User: This site on a Priestia kinase mixes greasy side chains with acidic and basic ones. How can a minibinder cover the first kind while satisfying the second?

The target: MSGGKKEKKTKNFKEYTVIGKGRDGVVYHLMPDRCVKVFFKKETQRKELKAIQIGQSSSIIPRLYDYGADYIVMEYIKGISLAKYLKKNRHMTKSLVIKIMNLLDELRSLNFSRQDTELRHVLINEEGNLKIIDHKRAFTSNRSIPIKLLTELKELKLSKDFLAYVREIRPSVYEKWKEYG

The starting binder: MSLKVVDLMLEVGDKMDKAKPKNYEEFKKALKKVAKELLSSPEFKNLTDEEREEALKVLERMRKNRKRYYKIQQ

In silico complex, binder last:
């Protein structure tokens, strides 16, 4: 073995307030505009980091500040998930539909082709703009129809209103999505 | 944020997107106009005192964040 000394970048974030805990890790609040996700598995960290790095050209992806072997420091998006917002406010507006369609277009342009976009991963930030989180499966499939999003909207009784606006905005997209509403 | 404040900020976001500010001075001018319209709106007047205070704090954070953002981009 070589006598060389190598230090892996590691950090302990347990002194910070936990703002989220899930299957993949724990999210801590570092600063008003920053959080860190500490991953249970380095493989999951690598997948999410790759997607966030590629996505830095798009405003819908959290800004990347730092990372290590099992963590990512990124923009803390202050706001409410689209899922929570729509569950509580059973109202669809044309403006919101435009924002959702623009987010889906941005994901397509980034070649983010995971199976489907989920409402719980889309956040409405304080500026009224949409952001998307949880990118570990960003490149798992290439689909043009947001089936999970449409299914979730149908469960909320909002899919007909949503699709009516899609028809008004982009009739050709409506024709592809209408049978899922 | 309360749901009513979220609704107001979605509307703010729309108006700011239409204004398409290209620098901080344009952003500040557009936000000032949008905020003035918001403060005189029935939707704002129907808020509770806590919701109004929250909305005003959100608008100020938005202004500060964008000042920092444009300073970085130069």
């Amino acid at each position: 073995m070589s006598g060389g000394k190598k230090e892996k970048k590691t950090k302990n974030f347990k002194e910070y307030t936990v703002i989220g805990k899930g299957r993949d890790g724990v999210v801590y609040h570092l600063m008003p505009d920053r959080c860190v996700k500490v991953f249970f598995k380095k493989e999951t960290q690598r997948k999410e980091l790759k997607a966030i790095q590629i996505g830095q050209s798009s405003s819908i992806i959290p800004r990347l500040y730092d990372y290590g072997a099992d963590y990512i420091v990124m923009e803390y998006i202050k706001g409410i998930s689209l899922a929570k917002y729509l569950k509580k406010n059973r109202h669809m507006t044309k403006s919101l539909v435009i924002k959702i369609m623009n987010l889906l277009d941005e994901l397509r342009s980034l070649n983010f082709s995971r199976q489907d976009t989920e409402l719980r991963h889309v956040l409405i930030n304080e500026e009224g703009n949409l952001k998307i989180i949880d990118h570990k499966r960003a490149f798992t499939s290439n689909r043009s129809i947001p089936i999970k999003l449409l299914t979730e909207l149908k469960e909320l009784k909002l899919s007909k209103d949503f699709l009516a606006y899609v028809r008004e905005i982009r009739p050709s997209v409506y024709e592809k999505w209408k049978e899922y509403g | 944020m309360s749901l009513k404040v979220v609704d107001l900020m979605l509307e703010v976001g729309d108006k700011m997107d239409k204004a398409k500010p290209k620098n901080y001075e344009e952003f500040k001018k557009a936000l000032k106009k949008v905020a003035k319209e918001l403060l005189s709106s029935p939707e704002f007047k129907n808020l509770t005192d806590e919701e109004r205070e929250e909305a005003l704090k959100v608008l100020e954070r938005m202004r500060k964040n964008r000042k920092r953002y444009y300073k970085i981009q130069q």

Reply: Its first helix lies against target Tyr85, Lys99 and Ile124, and its third faces the acidic loop residues Glu126 and Glu127. All structures and shifts in binding here are computed, with no measurement to confirm them.

User: Binder Leu10 nestles among target Tyr85, Lys99, Ile124 and Gly128. Good or bad for binding: L10F?

Reply: Very bad, by prediction. No reliable complex emerges, perhaps because the ring is too bulky for that hollow.

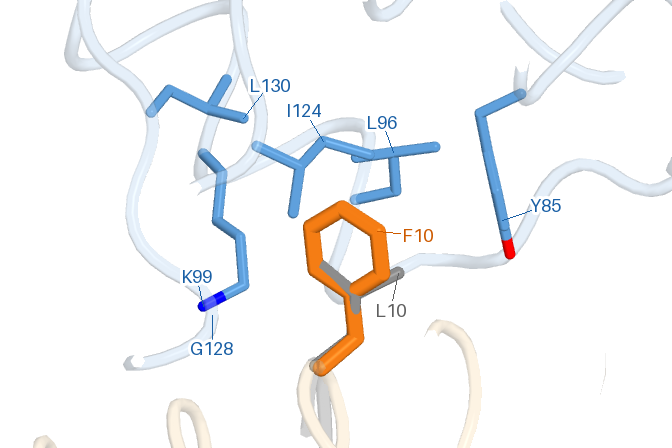
L10F overlaid on the parent's pose near target Tyr85, Lys99 and Ile124, with the old side chain gray, the new orange and target residues blue. Only one of the repeated predictions is pictured each time, with dashes for its possible hydrogen bonds; a bond that most other predictions lack is treated as absent in the text.

User: Binder Met62, in the third helix, rests on target Glu127. What happens with M62L?

Reply: Binding probably deteriorates. Leucine still touches Glu127, so the contacts don't explain the loss.

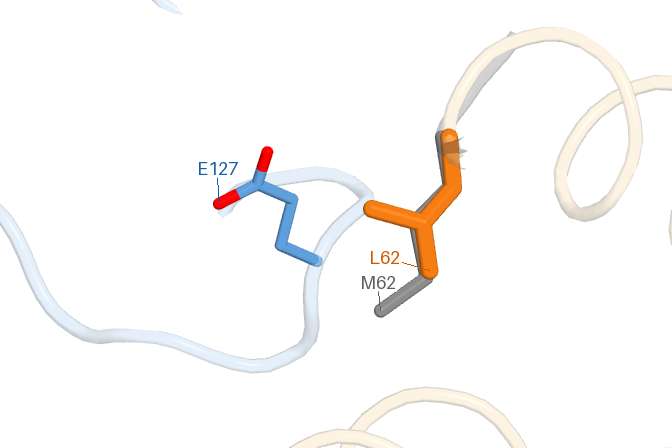
M62L beside target Glu127.

User: Would L10I, in the hollow by target Tyr85 and Gly128, hurt binding?

Reply: Yes, it's predicted to hurt. Isoleucine keeps Tyr85, Lys99 and Ile124 but misses Gly128, suggesting that shape matters as well as size.

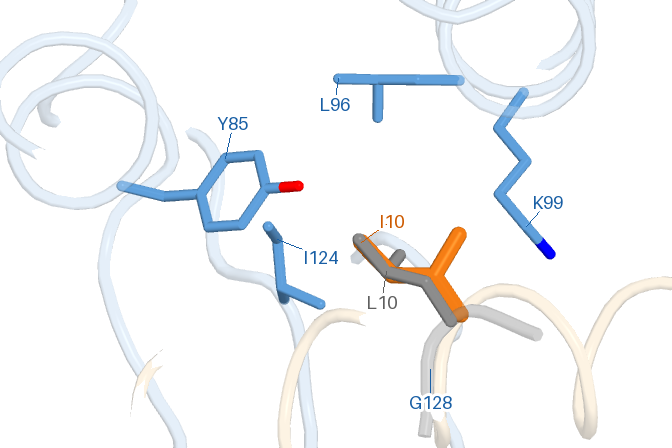
L10I among target Tyr85, Lys99, Ile124 and Gly128.

User: Binder Leu3, early in the first helix, leans on target Tyr85 and Lys88. Is L3F good or bad?

Reply: It is predicted to be very bad, with no trustworthy pose. The ring may crowd that target helix.

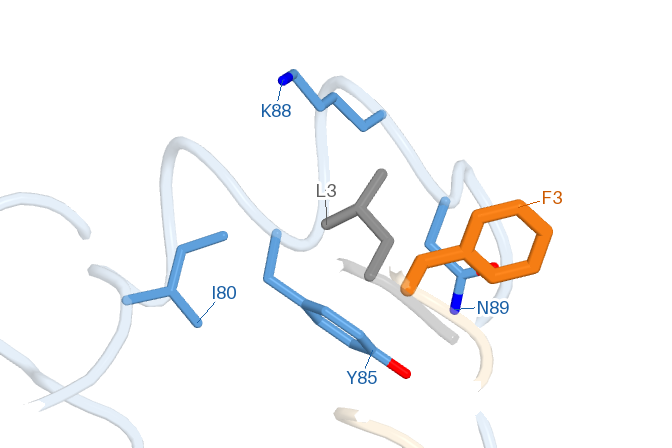
L3F near target Tyr85 and Lys88.

User: Binder Asp14 hydrogen-bonds to target Ser95 and forms a salt bridge with Lys99. What does D14E do?

Reply: Binding probably deteriorates sharply, and the binder's placement becomes uncertain. The charge is unchanged, so the extra length may be the trouble.

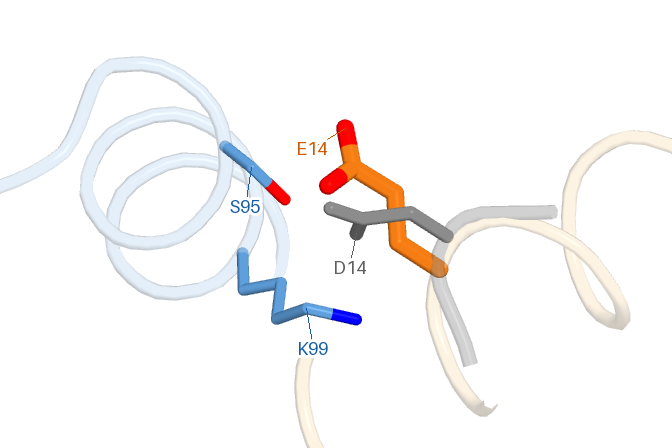
D14E overlaid on the parent's pose by target Ser95 and Lys99.

User: Would M62V hurt, given that binder Met62 lies against target Glu127?

Reply: No, it should help, actually. Valine touches Glu126 as well as Glu127, so a compact side chain may fit this loop more snugly. M62V joins the parent sequence.

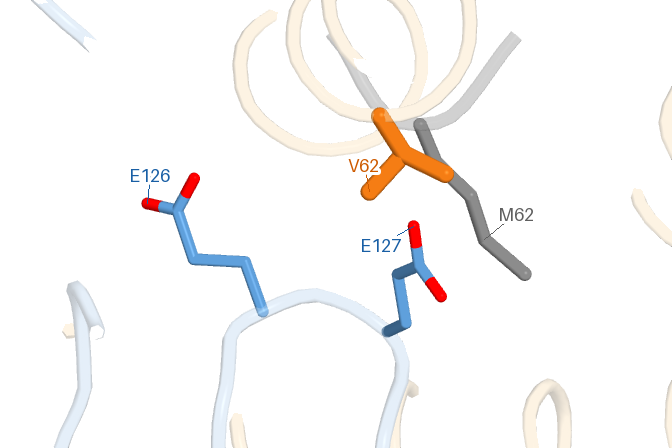
M62V beside target Glu126 and Glu127.

User: In the third helix, binder Arg61 pairs with target Glu126, and Gln73 grazes target Arg63. Good or bad: R61D with Q73Y?

Reply: Very bad in the prediction, which finds no convincing complex. Aspartate could repel Glu126, though neither change is tested alone.

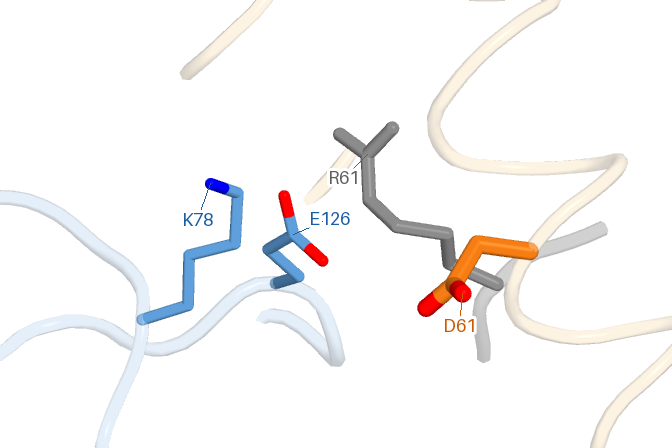
R61D overlaid on the parent's pose near target Lys78 and Glu126.

User: Binder Ile72, near the chain's end, sits against target Arg63. What happens with I72L?

Reply: Binding probably falls steeply. Leucine only brushes Arg63, and binder Arg66 stops packing against target Glu127. The third helix may shift, but the size of the loss is hard to explain.

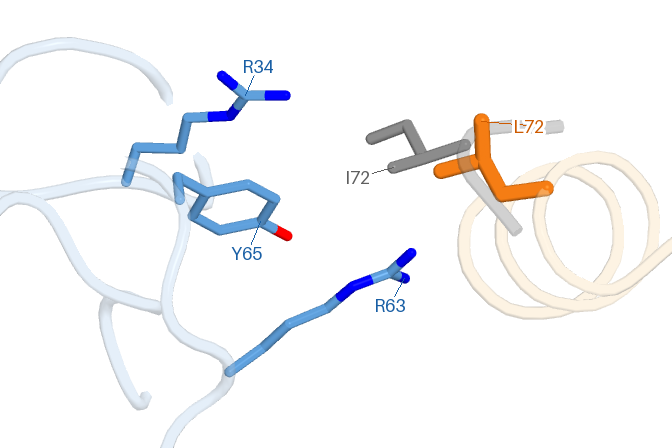
I72L near target Arg34, Arg63 and Tyr65.

User: Binder Leu10 keeps its neighbors and now also hydrogen-bonds to target Lys99 through its backbone. Would L10F hurt this parent?

Reply: Yes, it's predicted to hurt badly. Again there is no dependable pose, consistent with too little room for a ring.

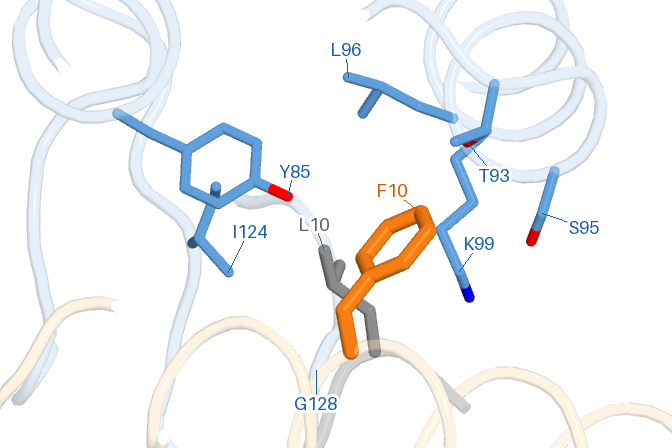
L10F among target Tyr85, Leu96, Lys99 and Ile124.

User: Binder Asp7, in the first helix, hydrogen-bonds to target Tyr85. Is D7A good or bad?

Reply: Good, by prediction, although alanine gives up the bond and hardly reaches Tyr85. It may stabilize the helix, or spare a charged group the cost of shedding water. D7A is carried forward.

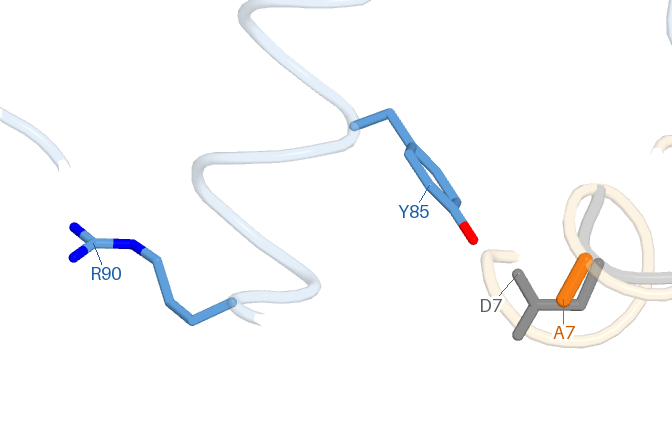
D7A near target Tyr85 and Arg90.

User: Binder Arg66 lies along target Glu127 in a salt bridge. What happens with R66Q?

Reply: Binding probably deteriorates greatly, with no credible pose. Neutral glutamine cannot replace the charge pairing, which is a likely cause.

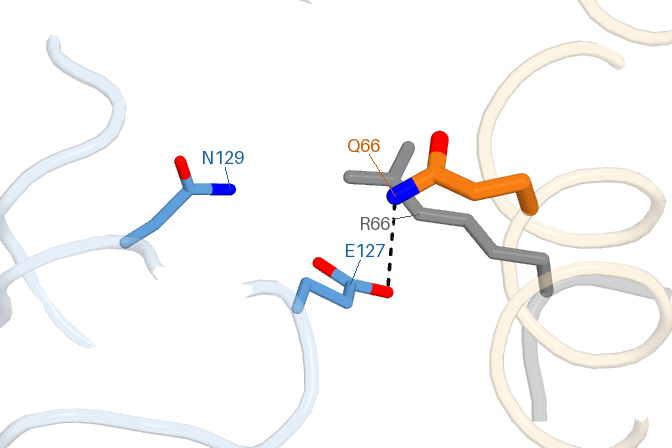
R66Q near target Glu127 and Asn129.

User: Binder Asp14 still engages target Ser95 and Lys99. Would D14E hurt now?

Reply: Yes, it's predicted to hurt. Glutamate packs against Ser95 and keeps that hydrogen bond but loses the Lys99 bridge, perhaps by overreaching. Binder Tyr69 also leaves target Arg63.

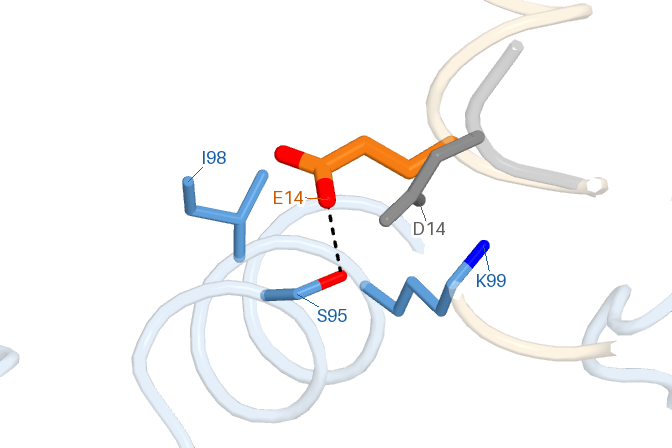
D14E beside target Ser95 and Lys99.

User: Binder Leu3 touches target Tyr85 and Lys88, while binder Met9, in the same helix, touches target Glu127. Good or bad: L3Q with M9F?

Reply: Very bad, as modelled. Glutamine keeps leucine's partners, and phenylalanine merely skims Glu126, Glu127 and Gly128. Either added polarity at position 3 or looser packing at 9 could be responsible.

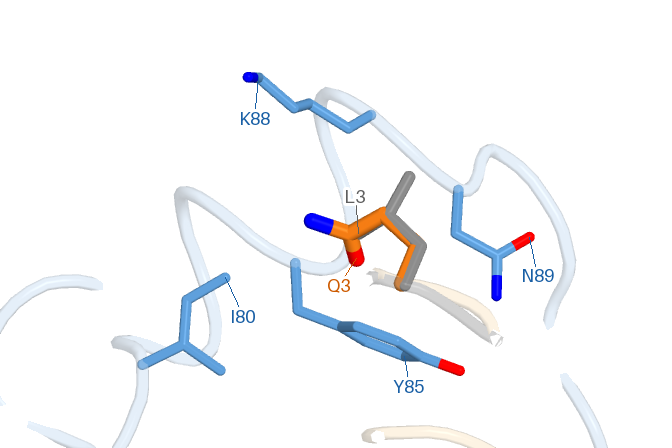
L3Q near target Tyr85 and Lys88.

User: Binder Asn65, in the third helix, has no lasting partner, and Ile72 now just brushes target Arg34, Arg63 and Tyr65. What happens with N65R plus I72A?

Reply: Binding probably improves. Arg65 forms salt bridges with target Asp33, Glu75 and Glu127, while Ala72 makes no consistent contact. Binder Gly13 loses a backbone hydrogen bond to Glu127, and binder Tyr69 its contact with Arg63. Charge matching plausibly outweighs these losses, though neither change is isolated. Both enter the parent sequence.

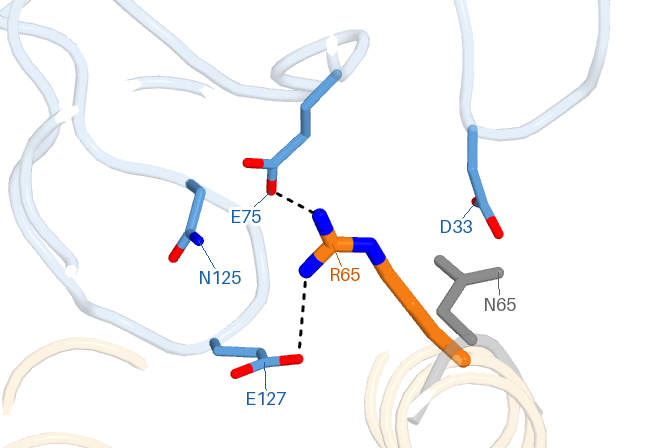
N65R among target Asp33, Glu75 and Glu127.

User: Binder Gly13 lightly touches target Lys99 and the stretch from Glu127 to Asn129, and binder Val58 rests on target Glu126. Would G13D with V58I hurt?

Reply: Yes, it's predicted to hurt severely, leaving no reliable pose. Aspartate might clash with or repel the acidic loop, or isoleucine might crowd it.

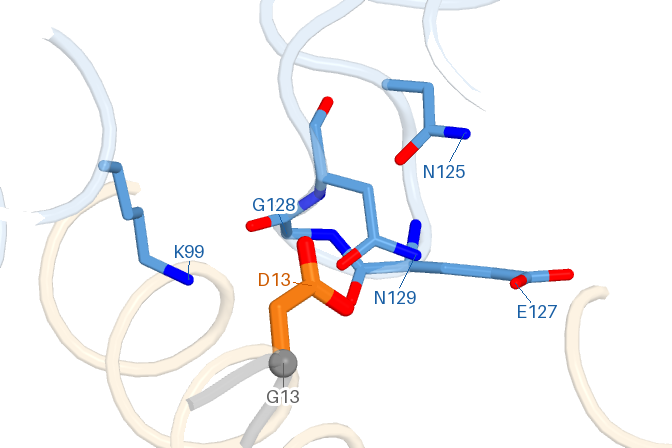
G13D overlaid on the parent's pose near target Lys99, Glu127 and Gly128.

User: Binder Leu3 contacts target Tyr85 and Lys88, and binder Arg66 pairs with target Glu127. Is L3I with R66L good or bad?

Reply: Very bad, by prediction. Ile3 adds target Asn89, binder Ala7 settles against Tyr85, and binder Gly13 regains its backbone bond. Leu66 touches Glu127 but cannot form the salt bridge. R66Q makes that loss the main suspect, though L3I may contribute.

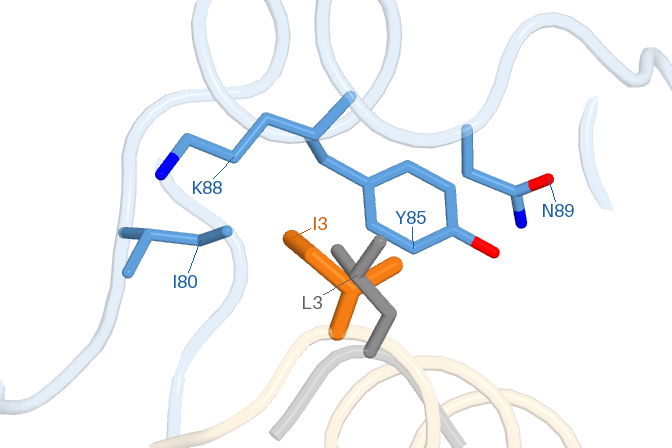
L3I near target Tyr85, Lys88 and Asn89.

User: Binder Val6, in the first helix, sits against target Ile80, Tyr85 and Ile124, while binder Gly13 skims target Lys99 and the loop. What happens with V6A plus G13S?

Reply: Binding probably stays level. Ala6 keeps only Tyr85, while Ser13 hydrogen-bonds to Lys99, Asn129 and the Gly128 backbone. Binder Met1 and Ala7 gain packing, and Val62 and Arg66 lose some. Gains and losses may cancel, and the parent sequence stays.

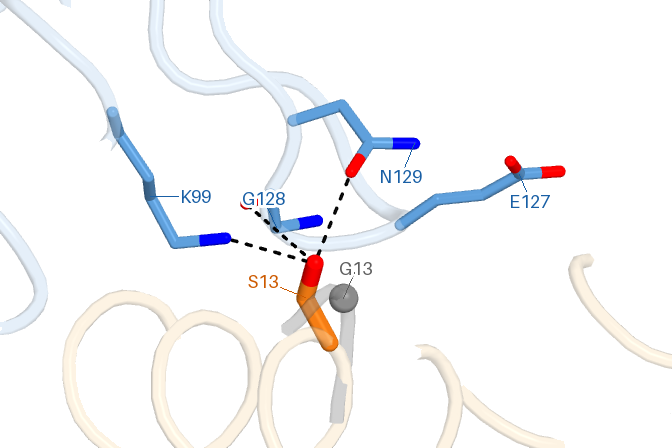
G13S among target Lys99, Gly128 and Asn129.

User: Which design comes out best?

Reply: The one carrying D7A, M62V, N65R and I72A, predicted to bind far better than the start, with a confidently modelled interface.

Its sequence: MSLKVVALMLEVGDKMDKAKPKNYEEFKKALKKVAKELLSSPEFKNLTDEEREEALKVLERVRKRRKRYYKAQQ

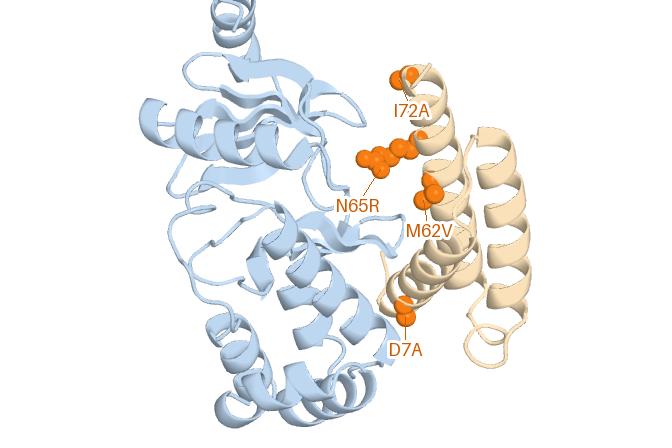
The final complex, with the target pale blue, the binder pale orange and the changed side chains as orange spheres.

User: So what does this target want from a binder?

Reply: The predictions favor aliphatic side chains on the first helix, with Leu3, Val6 and Leu10 covering the patch around target Tyr85. Position 10 prefers leucine to isoleucine, and phenylalanine is best avoided at both 3 and 10. Alanine beats aspartate at 7. Aspartate beats glutamate at 14, although Asp14 is not among the final modelled contacts.

On the third helix, they favor compact valine at 62 and positive charge facing target Asp33, Glu75, Glu126 and Glu127, supplied by binder Arg61, Arg65, Arg66 and Arg68. The evidence is clearest for Arg66, since 61 and 65 change only in pairs and 68 is untested. Avoid leucine at 62 or 72, and avoid removing the arginines that meet the acidic loop.